The target is a toxin from the Bacteroidota/Chlorobiota group of bacteria, or possibly one domain of it.

Target sequence: MAEYKLTNKAVEDISKIWDYTFEVWSENQADKYYDELISNCQEIAENPDLRKSYEGISKQLLGMKANRHIIFYRTLSESYVEITRILHERMDLKKRITE

Starting design, a 79-residue minibinder: DAEFTARARKRLAREAHLVFNNYPDPRKREAAVERALRAVVAAHRRGEDLRPVFHRLLDEFLREAGLSPAEREAWLRRQ

The predicted pose of the binder on its target:
Amino acid sequence: MAEYKLTNKAVEDISKIWDYTFEVWSENQADKYYDELISNCQEIAENPDLRKSYEGISKQLLGMKANRHIIFYRTLSESYVEITRILHERMDLKKRITE
Amino acid sequence: DAEFTARARKRLAREAHLVFNNYPDPRKREAAVERALRAVVAAHRRGEDLRPVFHRLLDEFLREAGLSPAEREAWLRRQ
């Protein structure tokens, strides 16, 4: 079965997204968007090679757009991916990823 | 009430999912959520301040996941 793991930074990213969505929109929207992001992480694990390369930022880095965010990841093995960051598309992605 | 219980369950399930991350048995994660939910519901019925209750329950998840005291403190501070 294909699996994914979130890095500590990715956990912090998705937590902050939930908090922001709750503050600006609602608890229901925060829960809905969180579920969508998690579903996209599972989809990435199942089809990791069909996504966009971000090699200009970091070696082996891949990404999938999810609404206003990009879910960044790398493959650890054929059936296992590591979700490294979940960042808003308007952020300075190179700066945030290399920090 | 039922609305409170449903909202508390969603919060605890989200926290447990993020804390246990690579937990191989979803039944153990679900059991942890159910234990925490019973504690929150009981505290709610007693009219207790729920902020320290949720804080303690998240710390319990972190302990079950094997995080050190320093790691748990860092996680809890982000909340």

The site spans helices and neighbouring strands. On the helical side, binder R7 forms a salt bridge with target E27, binder R14 lies against target W18 and Y34, and binder L18 against target I14 and Y34. On the strand side, binder H17, N21 and N22 hydrogen-bond to target Y4, the L6 backbone and Y80, respectively. From the binder's fourth helix, W75 and R78 rest on target V11 and E12.

All structures and binding outcomes here are computed, and none is measured.

## Candidate 1: R78K

The R78K variant is predicted to bind less tightly than the parent sequence, here the starting design. Binder R78 rests against target E12, whereas the lysine variant has no reliable placement on the target. Both side chains are positive, so arginine's reach or flat guanidinium group may matter beyond charge. R78 stays.

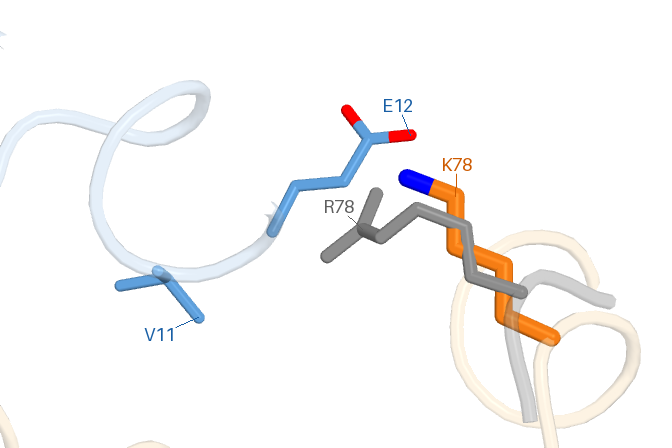
R78K near target V11 and E12, with the old side chain gray, the new one orange and target residues blue. These views use one predicted model apiece and draw its polar contacts as dashes; a bond that most other predictions lack is treated as absent in the text.

## Candidate 2: H17F

The H17F swap seems to help greatly in the prediction. In the binder's first helix, histidine hydrogen-bonds to target Y4; phenylalanine gives up that bond and packs against both Y4 and I38. A nonpolar ring plausibly suits this aromatic and aliphatic patch better. H17F enters the parent sequence.

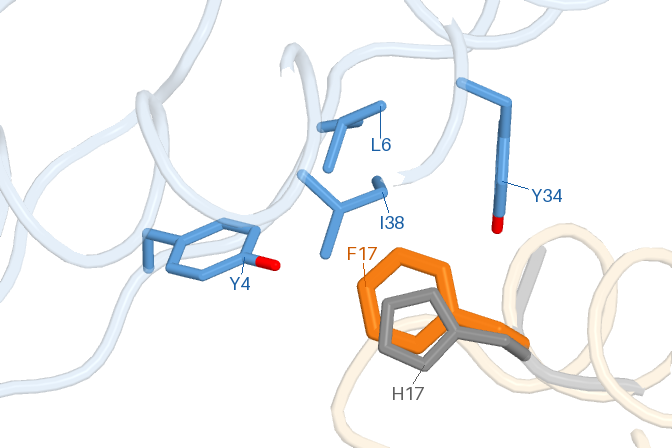
H17F with target Y4, L6, Y34 and I38.

## Candidate 3: R14Q and N21L

Carrying R14Q and N21L, the binder forms a far weaker predicted interaction than the parent sequence. Binder R14 lies across target W18 and Y34, while loop residue N21 touches target K5 and L6 and hydrogen-bonds to the L6 backbone. Leucine's side chain cannot make that bond, but the variant's placement is uncertain and the two effects cannot be separated. Neither swap is kept.

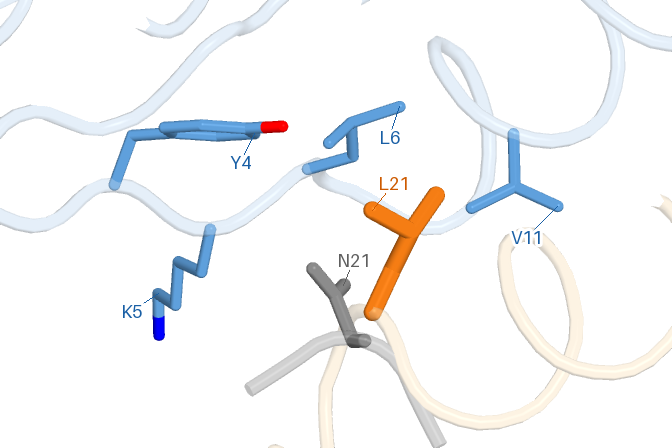
N21L laid onto the earlier design's pose, with target Y4, K5, L6 and V11.

## Candidate 4: N21Y

Following N21Y, the binder is expected to bind far less tightly. No dependable arrangement emerges for this variant. The small asparagine amide probably fits against the target's L6 backbone in a way that bulky tyrosine cannot, despite its hydroxyl. Binder N21 stays.

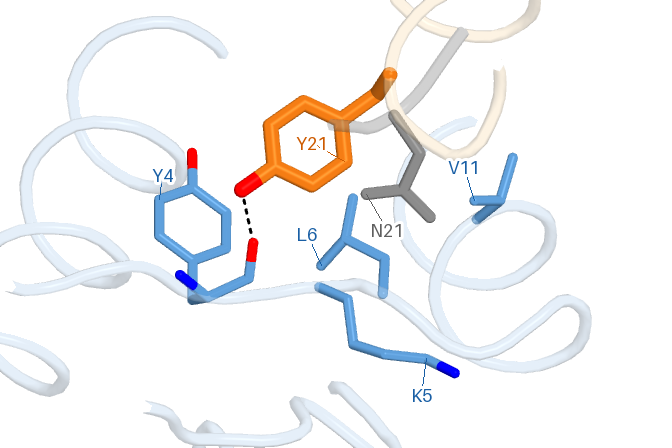
N21Y beside target Y4, K5, L6 and V11.

## Candidate 5: N21L and H55N

The form with N21L and H55N performs far worse than the parent sequence in the prediction, and finds no clear position on the target. Binder H55, in the third helix, has no consistent target contact to lose. Losing N21's bond to target L6 is the simpler explanation, although an indirect effect of H55N remains possible. Both swaps are dropped.

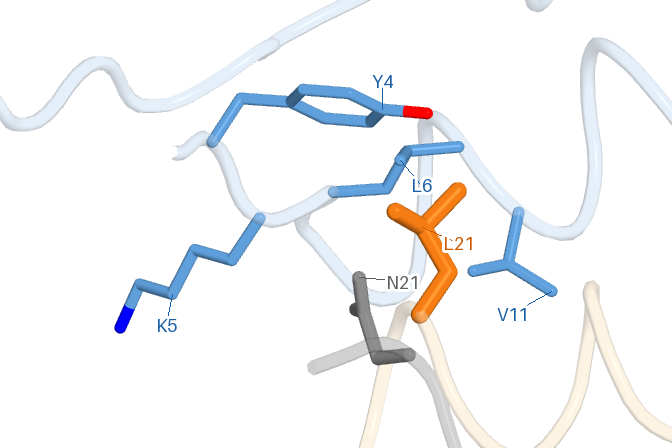
N21L placed on the earlier design's pose, near target Y4, K5, L6 and V11.

## Candidate 6: R14Q and H55N

With R14Q and H55N, predicted target engagement is greatly reduced. Glutamine removes the charge and some of the length that binder R14 presents to target W18 and Y34, while binder position 55 has no regular partner on the target. The complex is too uncertain to show new contacts, and the parent sequence stands.

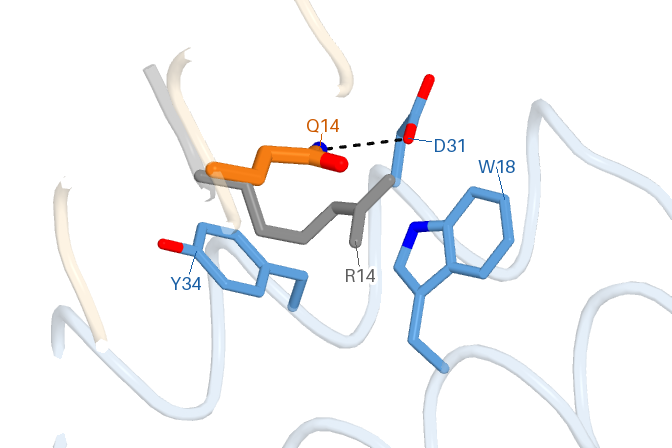
R14Q with target W18, D31 and Y34.

## Candidate 7: R14Q and N22A

The variant with R14Q and N22A is predicted to bind far less tightly. In the parent sequence, binder loop residue N22 hydrogen-bonds to the backbone of target Y4, which alanine's methyl group cannot do. Arginine's packing on target W18 and Y34 is removed too, so either loss could contribute. No convincing complex forms, and neither swap is kept.

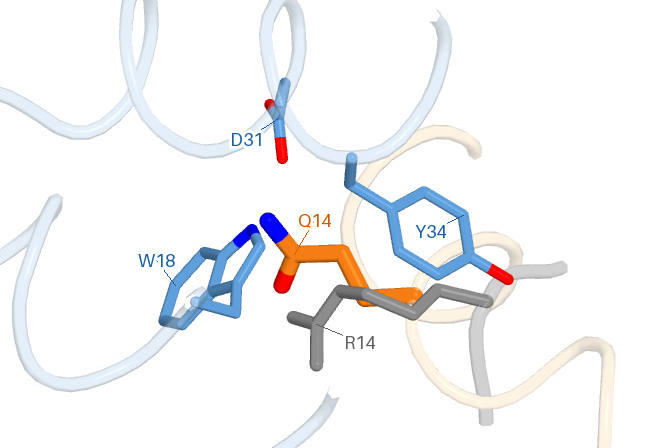
R14Q laid onto the earlier design's pose, with target W18, D31 and Y34.

## Candidate 8: R14Q

The R14Q swap alone seems to hurt predicted binding severely, leaving the binder's placement unresolved. It could therefore account for the losses in candidates 3, 6 and 7, though that does not clear its partners. In this parent sequence, arginine's long, cationic side chain probably helps hold the binder against the rings of target W18 and Y34. The swap is set aside.

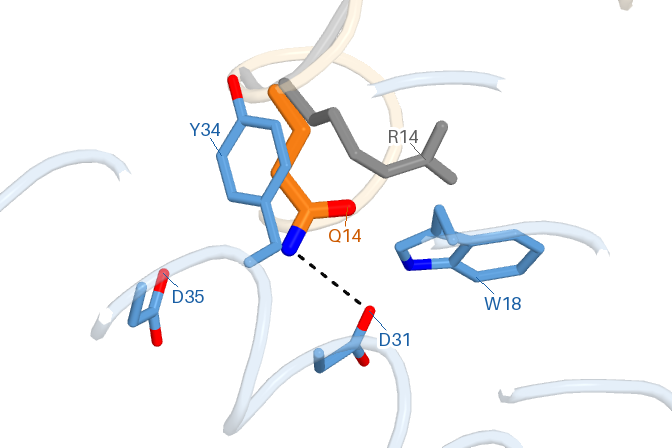
R14Q among target W18, D31, Y34 and D35.

## Candidate 9: W75M

Carrying W75M, the binder has a much weaker modelled interaction with the target. Binder W75, in the fourth helix, covers target V11; the methionine variant cannot be placed reliably. A slim, flexible side chain may be a poor substitute for the broad indole, either against the target or within the binder's own fold. W75 stays.

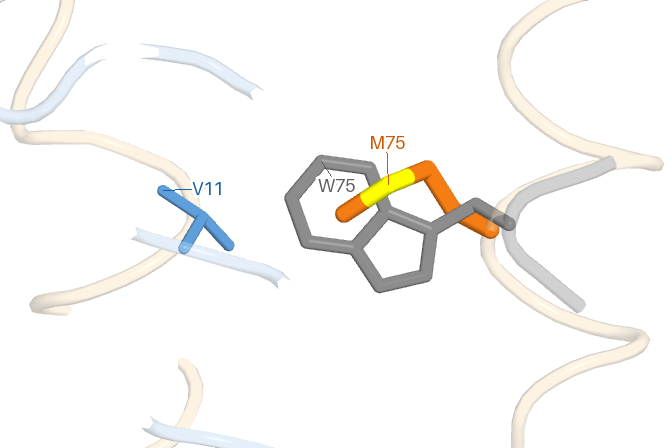
W75M beside target V11.

## Candidate 10: R14Q and N21A

Following R14Q and N21A, the binder is expected to bind much less tightly, and it sits differently on the target. Binder Q14 still touches target W18 but trades packing on Y34 for a hydrogen bond to D19. Binder A21 leaves target K5 and L6, touches V11 and makes a backbone hydrogen bond to Y34. The new contacts apparently fail to repay those lost, and both swaps are dropped.

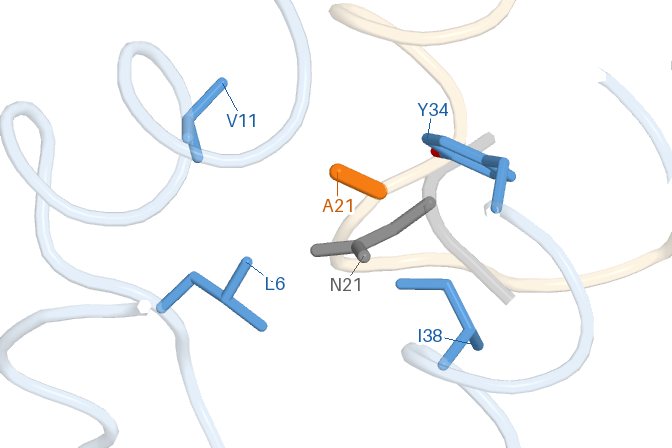
N21A with the old binder laid onto the new pose, showing target L6, V11, Y34 and I38.

## Candidate 11: N21P

The N21P form is predicted to perform far worse than the parent sequence, with no well-defined complex. Proline lacks the side-chain amide that suits the target's L6 backbone, and it may also distort the binder's loop. As with tyrosine, the result suggests a need for asparagine's particular fit, and N21 stays.

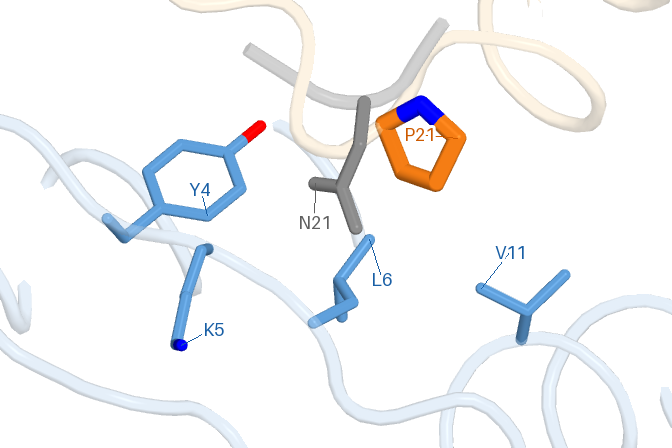
N21P with target Y4, K5, L6 and V11.

## Candidate 12: F17L and R78E

With F17L and R78E, computed target engagement falls steeply. Leucine removes the binder's ring from target Y4 and I38. Binder R78 forms a salt bridge with target E12 in the parent sequence, so glutamate would bring like charges together. Either could be costly, and there is no trustworthy structure to distinguish them. Neither is kept.

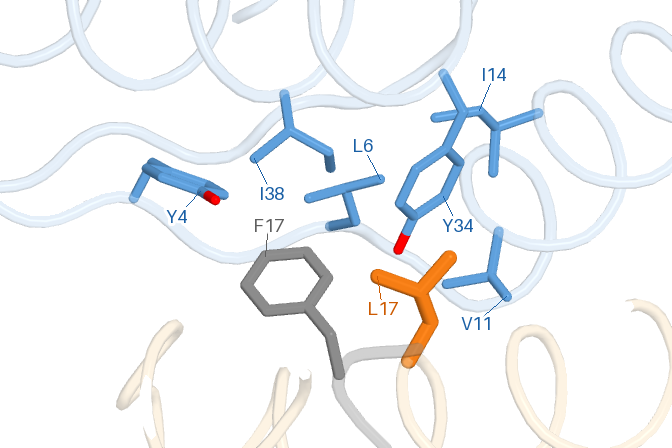
F17L among target Y4, L6, V11, I14, Y34 and I38.

## Candidate 13: K10F and F17Q

The variant with K10F and F17Q is predicted to bind far less tightly, and its placement is uncertain. Binder K10, in the first helix, only grazes target D31, but phenylalanine is an unlikely partner for that acid. Glutamine puts a polar group where binder F17 meets target Y4 and I38. Both mismatches are plausible causes, and the parent sequence stands.

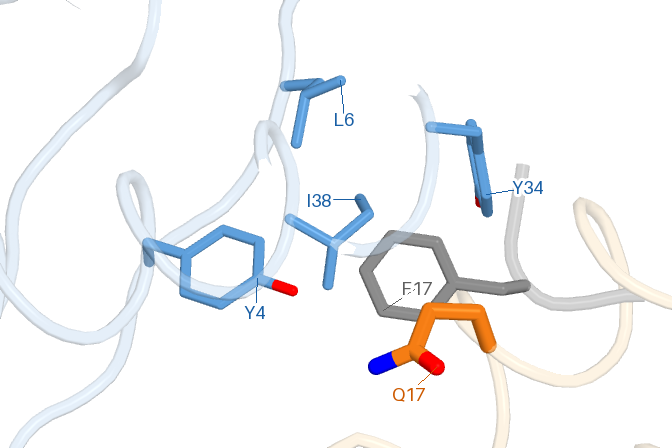
F17Q with target Y4, L6, Y34 and I38.

## Candidate 14: R14Q and D59R

Together, R14Q and D59R seem to help predicted binding greatly. The binder shifts on the target. Where arginine lay against target W18 and Y34, binder Q14 hydrogen-bonds to W18 and D31, packs against Y34 and makes a backbone hydrogen bond to it. Binder K10 gains a salt bridge with target D31, while binder R11 settles against target W18 and pairs with D19. In exchange, binder F17 leaves target Y4, and binder N21 loses its bond and packing with target L6.

Comparison with candidate 8 shows that D59R makes the difference when Q14 is present. Yet position 59, in the binder's third helix, has no lasting target contact before or after, so the contacts do not explain its effect. Both swaps enter the parent sequence.

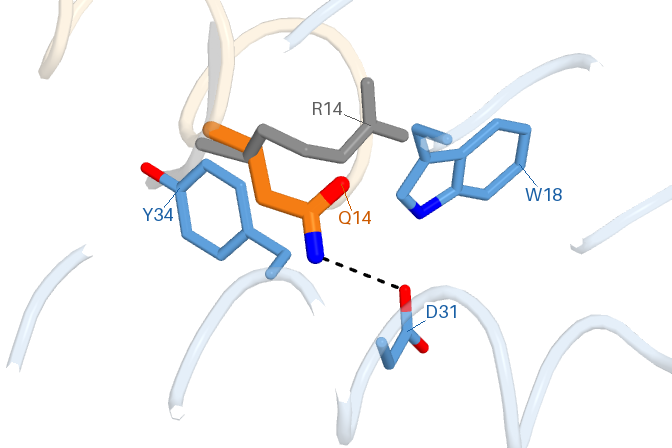
R14Q beside target W18, D31 and Y34.

## Candidate 15: N21L

Carrying N21L, the binder forms a far weaker predicted interaction than the new parent sequence and cannot be placed with confidence. Binder N21 now only brushes target Y4, which hardly explains so large a loss. Asparagine may instead support the shape of the loop, an inference that would also fit the tyrosine, alanine and proline results. N21 stays.

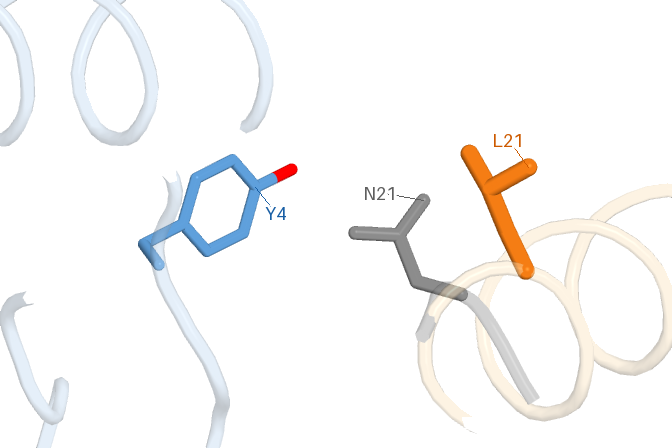
N21L laid onto the earlier design's pose, near target Y4.

## Candidate 16: F17H

Following F17H, which restores the starting residue, the binder is expected to bind far less tightly. Binder F17 packs against target I38, whereas histidine makes only glancing contact with target Y4. This points to nonpolar packing on I38 as phenylalanine's main contribution in both arrangements. F17 stays.

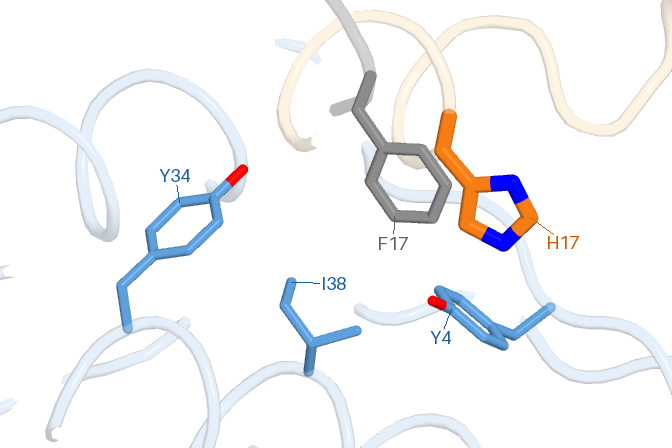
F17H with target Y4, Y34 and I38.

## The resulting design

The best design overall is candidate 14. It carries R14Q, H17F and D59R, is predicted to bind far better than the start, and has a confidently modelled interface.

Final sequence: DAEFTARARKRLAQEAFLVFNNYPDPRKREAAVERALRAVVAAHRRGEDLRPVFHRLLREFLREAGLSPAEREAWLRRQ

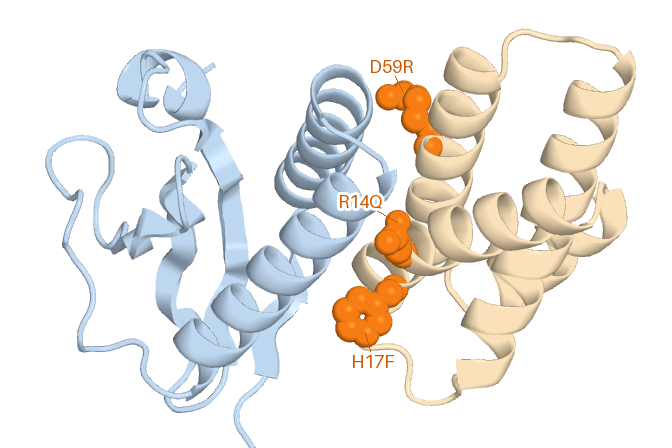
The whole final complex, with the target pale blue, the binder pale orange and side chains that differ from the start as orange spheres.

## What the target wants

The predictions favor a first helix that offers both nonpolar and polar surfaces. On the nonpolar side, binder F17 meets target I38, and binder L18 sits among target L6, V11, I14 and Y34. From the third helix, binder L58 and L62 add packing on target V11, with L62 also reaching N8.

On the polar side, the favored design sets positive residues opposite the target's acids: binder R7, K10 and R11 pair with target E27, D31 and D19, and R11 also covers target W18. Binder R11 and E15 hydrogen-bond to target S15, and binder N22 to target Y80. Most of these roles come from the modelled structure, without a single swap to test them. Binder Q14 links target W18, D31 and Y34, but among the combinations tried it is favored only alongside R59, so the two are best carried together.

The predictions argue against histidine at binder position 17 and against replacing N21, even where it makes little contact. Leucine and glutamine at 17 also fare poorly, though only tested with other swaps. Binder W75 and R78 are preferred to methionine and lysine in the earlier designs, and are worth retaining even though neither is among the final interface's main contacts.